# A nanobody against a BLUF domain-containing protein

The target was a BLUF domain-containing protein from Antarcticibacterium.

Target sequence: MRYTICYVSTATAKLDKEKVSSLLKKIEESNNKNDVKGILLYSDGNFFHVMEGEKQYILELFSEIKSDRRHTNIIQIVGKEMETTAFDGFVTDIVTDENKYDSKTFQEYLEPLEGMDPKTKEVAKRMLEVFIETSN

Starting nanobody, numbered sequentially rather than by an antibody scheme: EVQLAESGGGLVEPGGSLRLSCAASGRTFSDSIMGWGRQAPGKQRELVATILPNGQIFYVDSVKGRFTISRDNAKNTVYLQMNSLKPEDTAVYYCNAFERIGDDEYESSWGQGTQVTVSS

All structures and binding outcomes described here were computed, and none was measured experimentally.

## CDR2, CDR3 and the target's C-terminal region

Round 1 introduced F58P+N96F+R100T into the starting design, the first parent. The binder's Phe58 had rested against target Val130, Ser135 and Asn136, its Asn96 had hydrogen-bonded to target Arg126, and its Arg100 had grazed target Gln76. The predicted effect was strongly negative. No reliable pose emerged, so the lost ring and lost hydrogen bond were only possible causes.

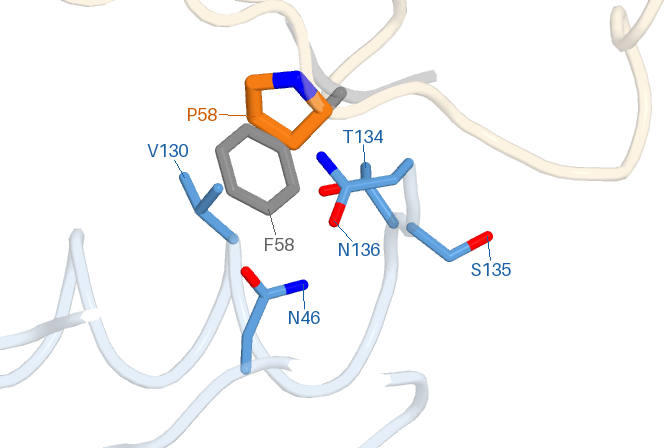
F58P is overlaid on the parent's pose, with the old side chain gray, the new one orange, and target Asn46, Val130 and Thr134 to Asn136 blue. Only one of the repeated predictions is pictured each time, with dashes for its possible hydrogen bonds; only those that persist from model to model count as bonds in the text.

Round 2 made the single replacement E105D in CDR3, where Glu105 had formed a salt bridge with target Lys119. Predicted affinity fell sharply, and the binder could not be placed with confidence. Aspartate keeps the charge but is one methylene shorter, which suggested that reach mattered.

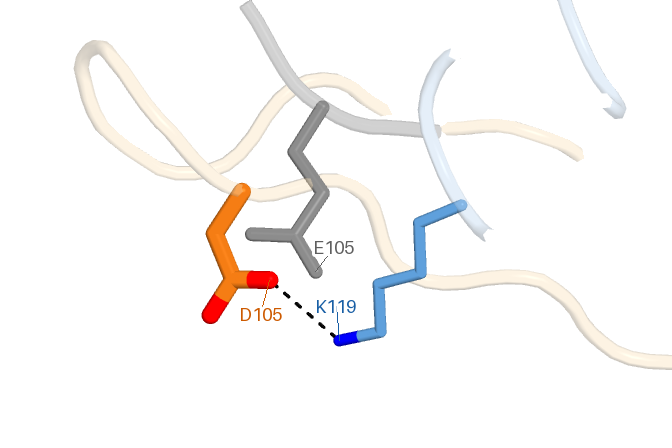
E105D is shown with target Lys119.

In round 3, Y106D replaced a CDR3 tyrosine that had leaned on Val123 in a target helix. The change was computed to be unfavorable. The pose became uncertain, plausibly because a carboxylate is costly to bury against a nonpolar side chain.

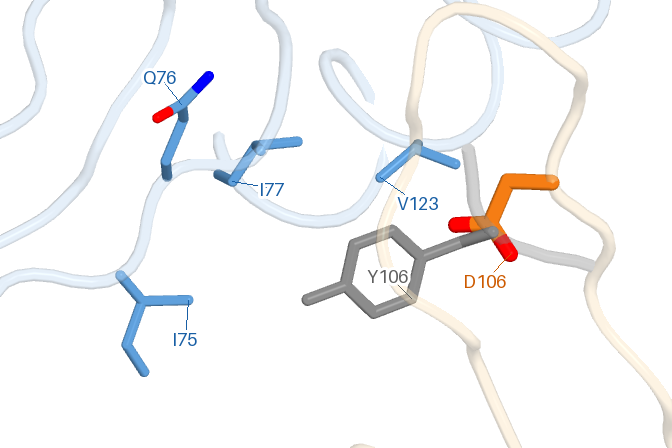
Y106D is overlaid on the parent's pose beside target Ile75, Gln76, Ile77 and Val123.

Round 4 combined I33R+F98L+S108L. The binder's Phe98 had packed against target Val123 and Arg126, while its Ile33 had brushed target Met127 and its Ser108 had skimmed target Glu122 and Arg126. The set was predicted to diminish binding greatly and gave no dependable pose. A charge near the target's methionine may have hurt, but no replacement was tested separately.

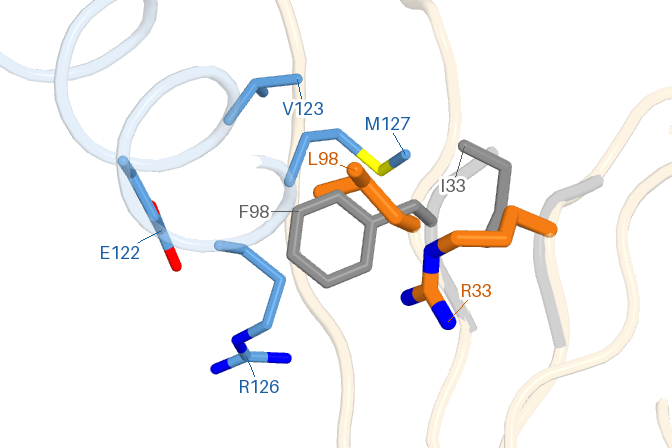
F98L and I33R are overlaid on the parent's pose near target Glu122, Val123, Arg126 and Met127.

Round 5, Y106G+S108H, changed the tyrosine on target Val123 and the serine near target Glu122 and Arg126. The variant was far inferior by the score, and its placement was unresolved. Glycine may have removed packing and loosened the loop, although histidine could have contributed too.

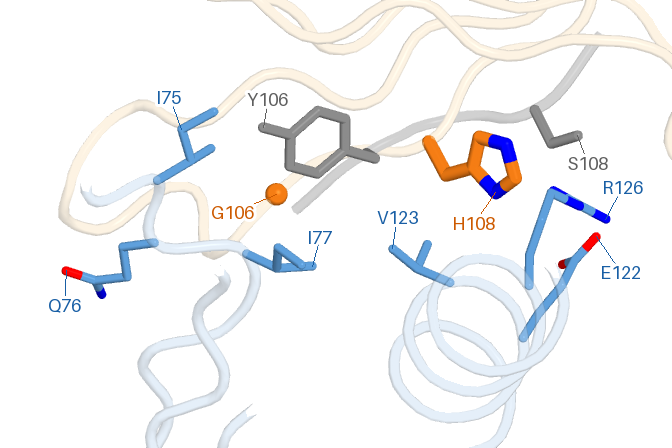
Y106G and S108H are shown with target Ile75 to Ile77, Glu122, Val123 and Arg126.

## Backbone contacts and the helix face

Round 6 applied I57L+R100K+D104N, still to the starting design. The binder's Ile57 had made a backbone hydrogen bond to target Asn136, its Arg100 had scarcely reached target Gln76, and its Asp104 had lain against target Gly79. Predicted affinity rose, and this variant became the parent.

Leu57 kept the backbone bond, and Lys100 had no stable partner. Asn104 hydrogen-bonded to target Gln76 and paired its backbone with that of target Gly79. Elsewhere, binder Glu107 gained a salt bridge to target Lys119, while binder Leu47 lost contact with target Arg126. A neutral amide may have settled against the target strand more easily than a carboxylate, but the credit belonged to the set.

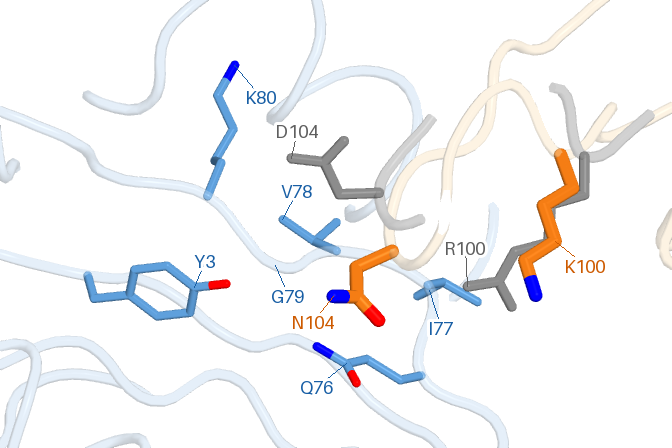
D104N and R100K are shown with target Tyr3 and Gln76 to Lys80.

Round 7 tested Y59W at a CDR2 residue whose backbone had hydrogen-bonded to that of target Ser135. The predicted effect was negative. Trp59 retained the bond, but binder Lys64 lost its own hydrogen bond to the same serine, perhaps because the larger ring disturbed its surroundings.

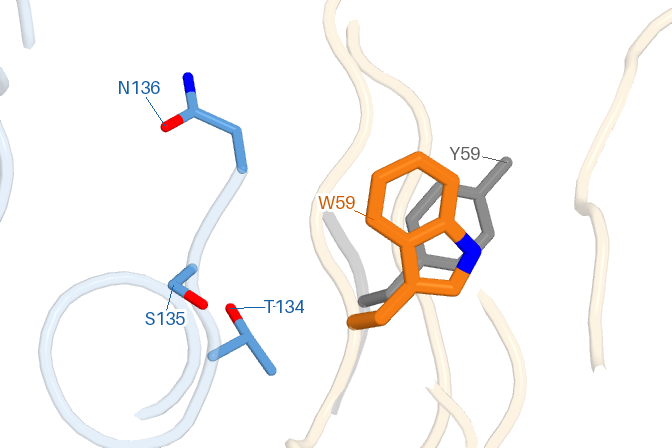
Y59W is shown with target Thr134, Ser135 and Asn136.

In round 8, F98I replaced a ring that, in this parent, had touched target Val123, Arg126 and Met127. It was predicted to boost binding and was carried forward. Ile98 touched the same residues, so the contacts did not explain the gain. A smaller, branched hydrophobe may simply have fitted the helix better.

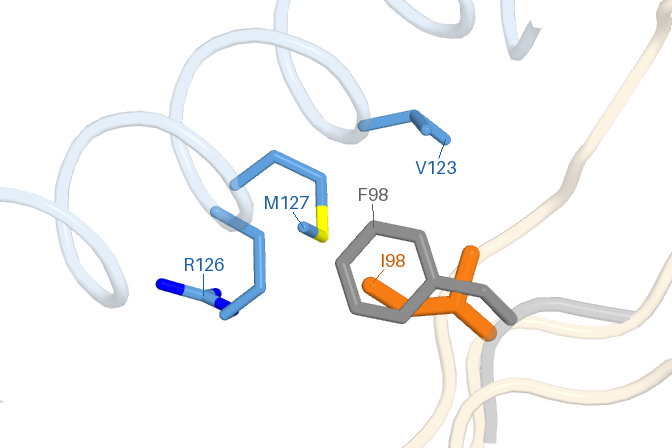
F98I is shown with target Val123, Arg126 and Met127.

## CDR2 side chains and the target strand

Round 9 brought Q56R+N104D+E107Y. In the new parent, Gln56 had hydrogen-bonded to target Thr10 and Asn46, Asn104 had rested on target Gln76, and Glu107 had only brushed target Lys119 and Val123. The combination was computed to be highly unfavorable, with no trustworthy pose. Arginine cannot accept hydrogen bonds through its side chain as glutamine does, which offered one explanation, but the other replacements could share the blame.

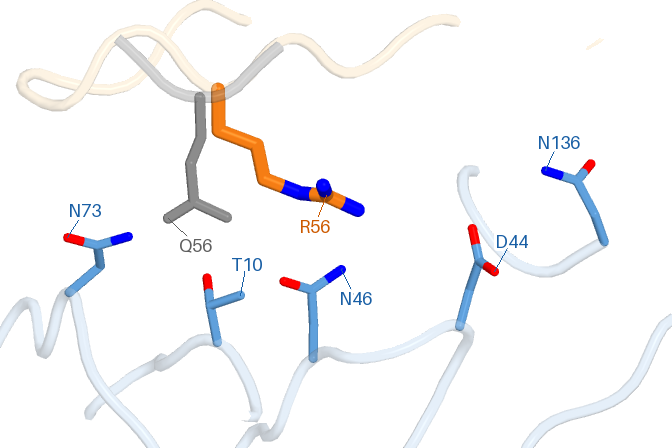
Q56R is shown with target Thr10, Asp44, Asn46, Asn73 and Asn136.

Round 10 tried F58S+Y59H+I98L. The binder's Phe58 had covered target Asn46, Val130, Ser135 and Asn136, its Tyr59 had bonded to the backbone of target Ser135, and its Ile98 had sat on the helix. Predicted affinity dropped steeply, and no clear binding mode remained. Serine probably could not fill the ring's space, though its effect was not isolated.

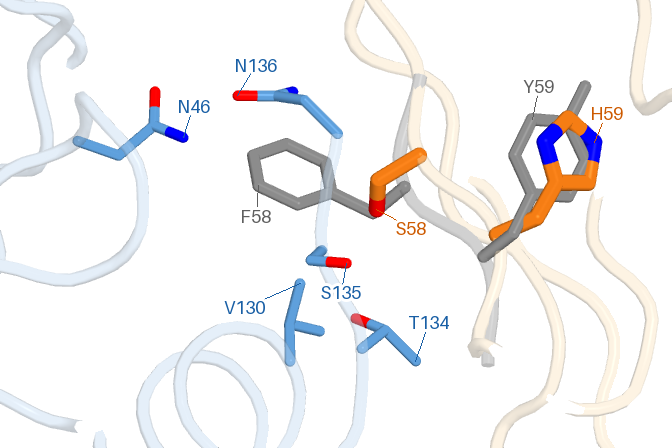
F58S and Y59H are overlaid on the parent's pose beside target Asn46, Val130 and Thr134 to Asn136.

In round 11, T50I+Y106S altered a threonine that had touched target Val130 and a tyrosine that had touched target Ile77 and Val123. The pair was predicted to diminish binding severely and left the pose in doubt. Lost nonpolar surface at binder position 106, crowding at position 50, or both could have been responsible.

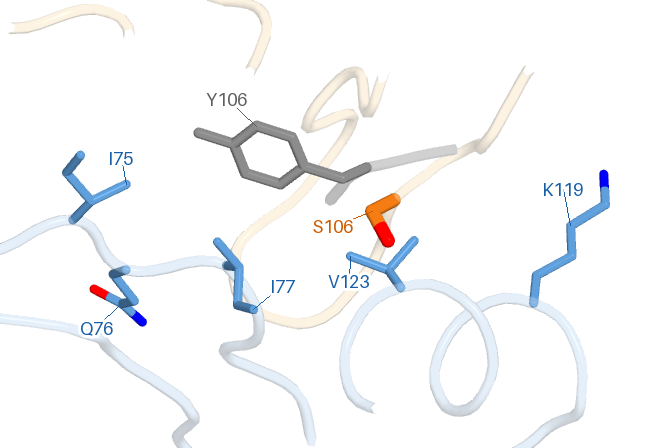
Y106S is overlaid on the parent's pose near target Ile75 to Ile77, Lys119 and Val123.

Round 12 made L52F+Y106M. The binder's Leu52 had contacted target Ile75, and its Tyr106 had lain against target Ile77 and Val123. This variant was superior by the score and became the parent.

Phe52 spanned target Ile75, Met127 and Val130, linking strand and helix. Met106 lay against target Ile75 and Ile77 and formed a backbone-to-backbone hydrogen bond with the latter. Binder Ile33 also reached target Ile75, and binder Glu105 met target Lys80. Broader hydrophobic coverage and closer strand pairing probably helped, although neither replacement was tested alone.

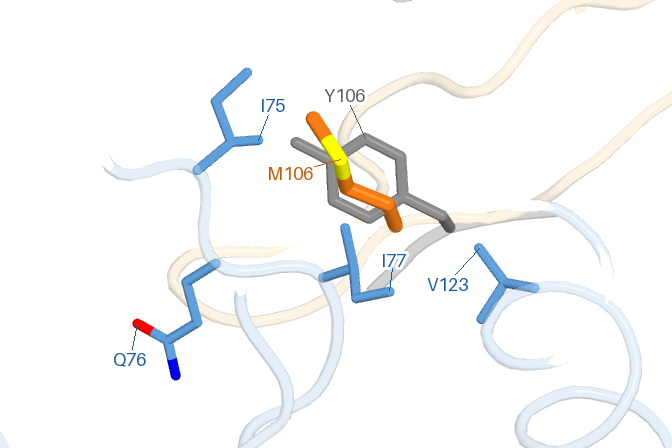
Y106M is shown with target Ile75, Gln76, Ile77 and Val123.

## Around target Val130 and Lys80

Round 13 introduced F58Q+I98M+E105Y. The binder's Phe58 had covered target Val130, Ser135 and Asn136, its Ile98 had touched target Val123 and Met127, and its Glu105 had formed a salt bridge with target Lys80. The predicted effect was large and negative.

Gln58 hydrogen-bonded to target Thr134 but left Val130, Met98 traded target Val123 for Arg126, and Tyr105 merely grazed target Ile77. Binder Asn54 also lost its packing against target Asn73. The new hydrogen bond apparently could not repay the lost packing and charge pairing.

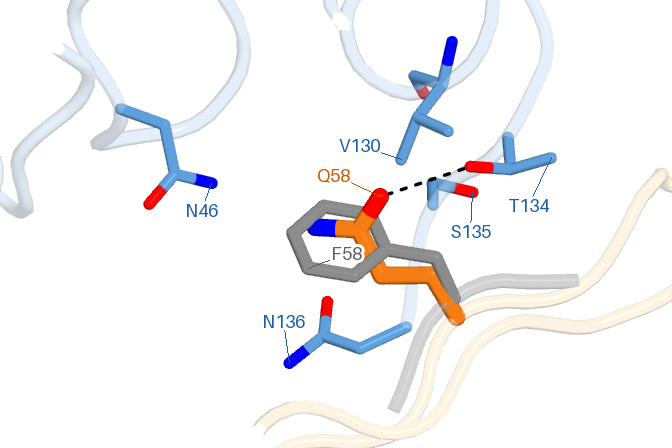
F58Q is shown with target Asn46, Val130 and Thr134 to Asn136.

Round 14, F58I+E105L, put aliphatic side chains in place of the same ring on target Val130 and the same glutamate at target Lys80. It was computed to be very unfavorable and produced no convincing pose. Hydrophobicity alone seemed an inadequate substitute for the ring, the charge or both.

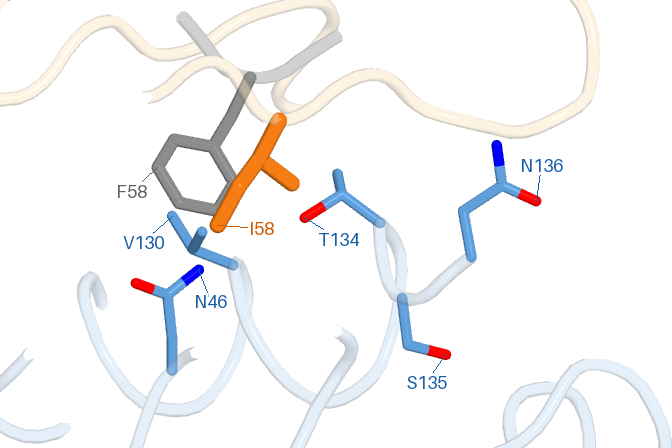
F58I is shown with target Asn46, Val130 and Thr134 to Asn136.

Round 15 tested T50N at the threonine beside target Val130. Predicted affinity fell markedly. Asn50 still touched that valine, and binder Asp61 gained a salt bridge to target Lys100, but binder Ile33 and Glu105 lost their packing against target Ile75 and Lys80, respectively. A more polar, unbranched side chain may have shifted how the binder sat.

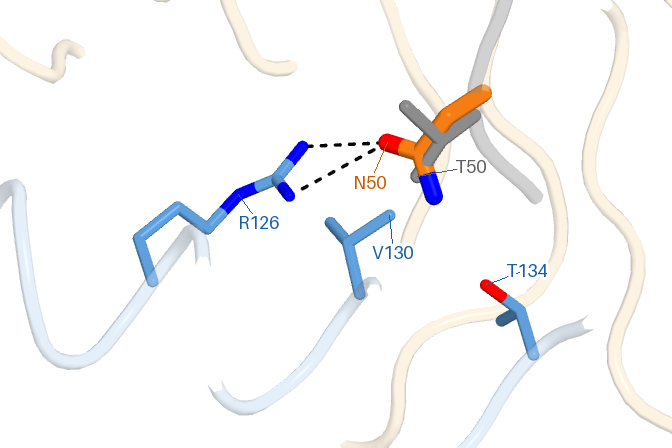
T50N is shown with target Arg126, Val130 and Thr134.

## The whole interface

The best design came from round 12 and carried L52F+I57L+F98I+R100K+D104N+Y106M. It was far superior to the start by the score, and its interface was predicted with confidence.

Final sequence: EVQLAESGGGLVEPGGSLRLSCAASGRTFSDSIMGWGRQAPGKQRELVATIFPNGQLFYVDSVKGRFTISRDNAKNTVYLQMNSLKPEDTAVYYCNAIEKIGDNEMESSWGQGTQVTVSS

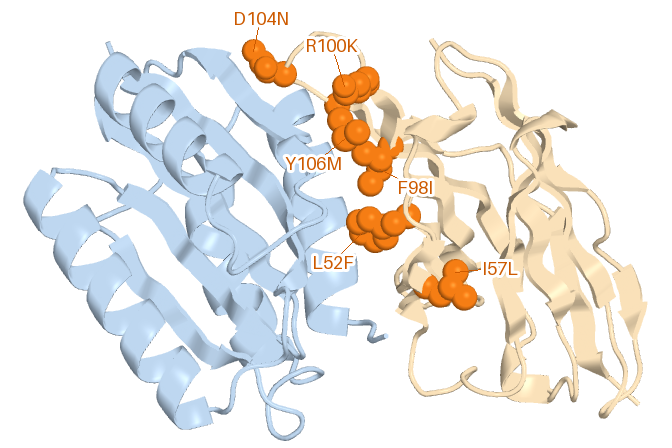
The final complex is shown with the target pale blue, the binder pale orange and the side chains that differ from the start as orange spheres.

The predictions favored hydrophobic coverage of target Ile75, Ile77, Val123, Met127 and Val130. The binder supplied it through aromatic Phe52 and Phe58, branched Ile33 and Ile98, flexible Met106 and compact Thr50. Among the retained replacements, only F98I was shown to be favorable on its own.

Around that core, the favored design paired the backbones of Asn104 and Met106 with the target strand and held target Ser135 through Tyr59 and Lys64. It offered the Gln56 amide to target Thr10 and Asn46, and glutamates at positions 105 and 107 to target Lys80 and Lys119.

Single replacements argued against aspartate at binder positions 105 and 106, tryptophan at 59 and asparagine at 50. With less certainty, because the evidence came from combinations, the predictions also disfavored removing the ring at 58 or shrinking residue 106 to glycine or serine.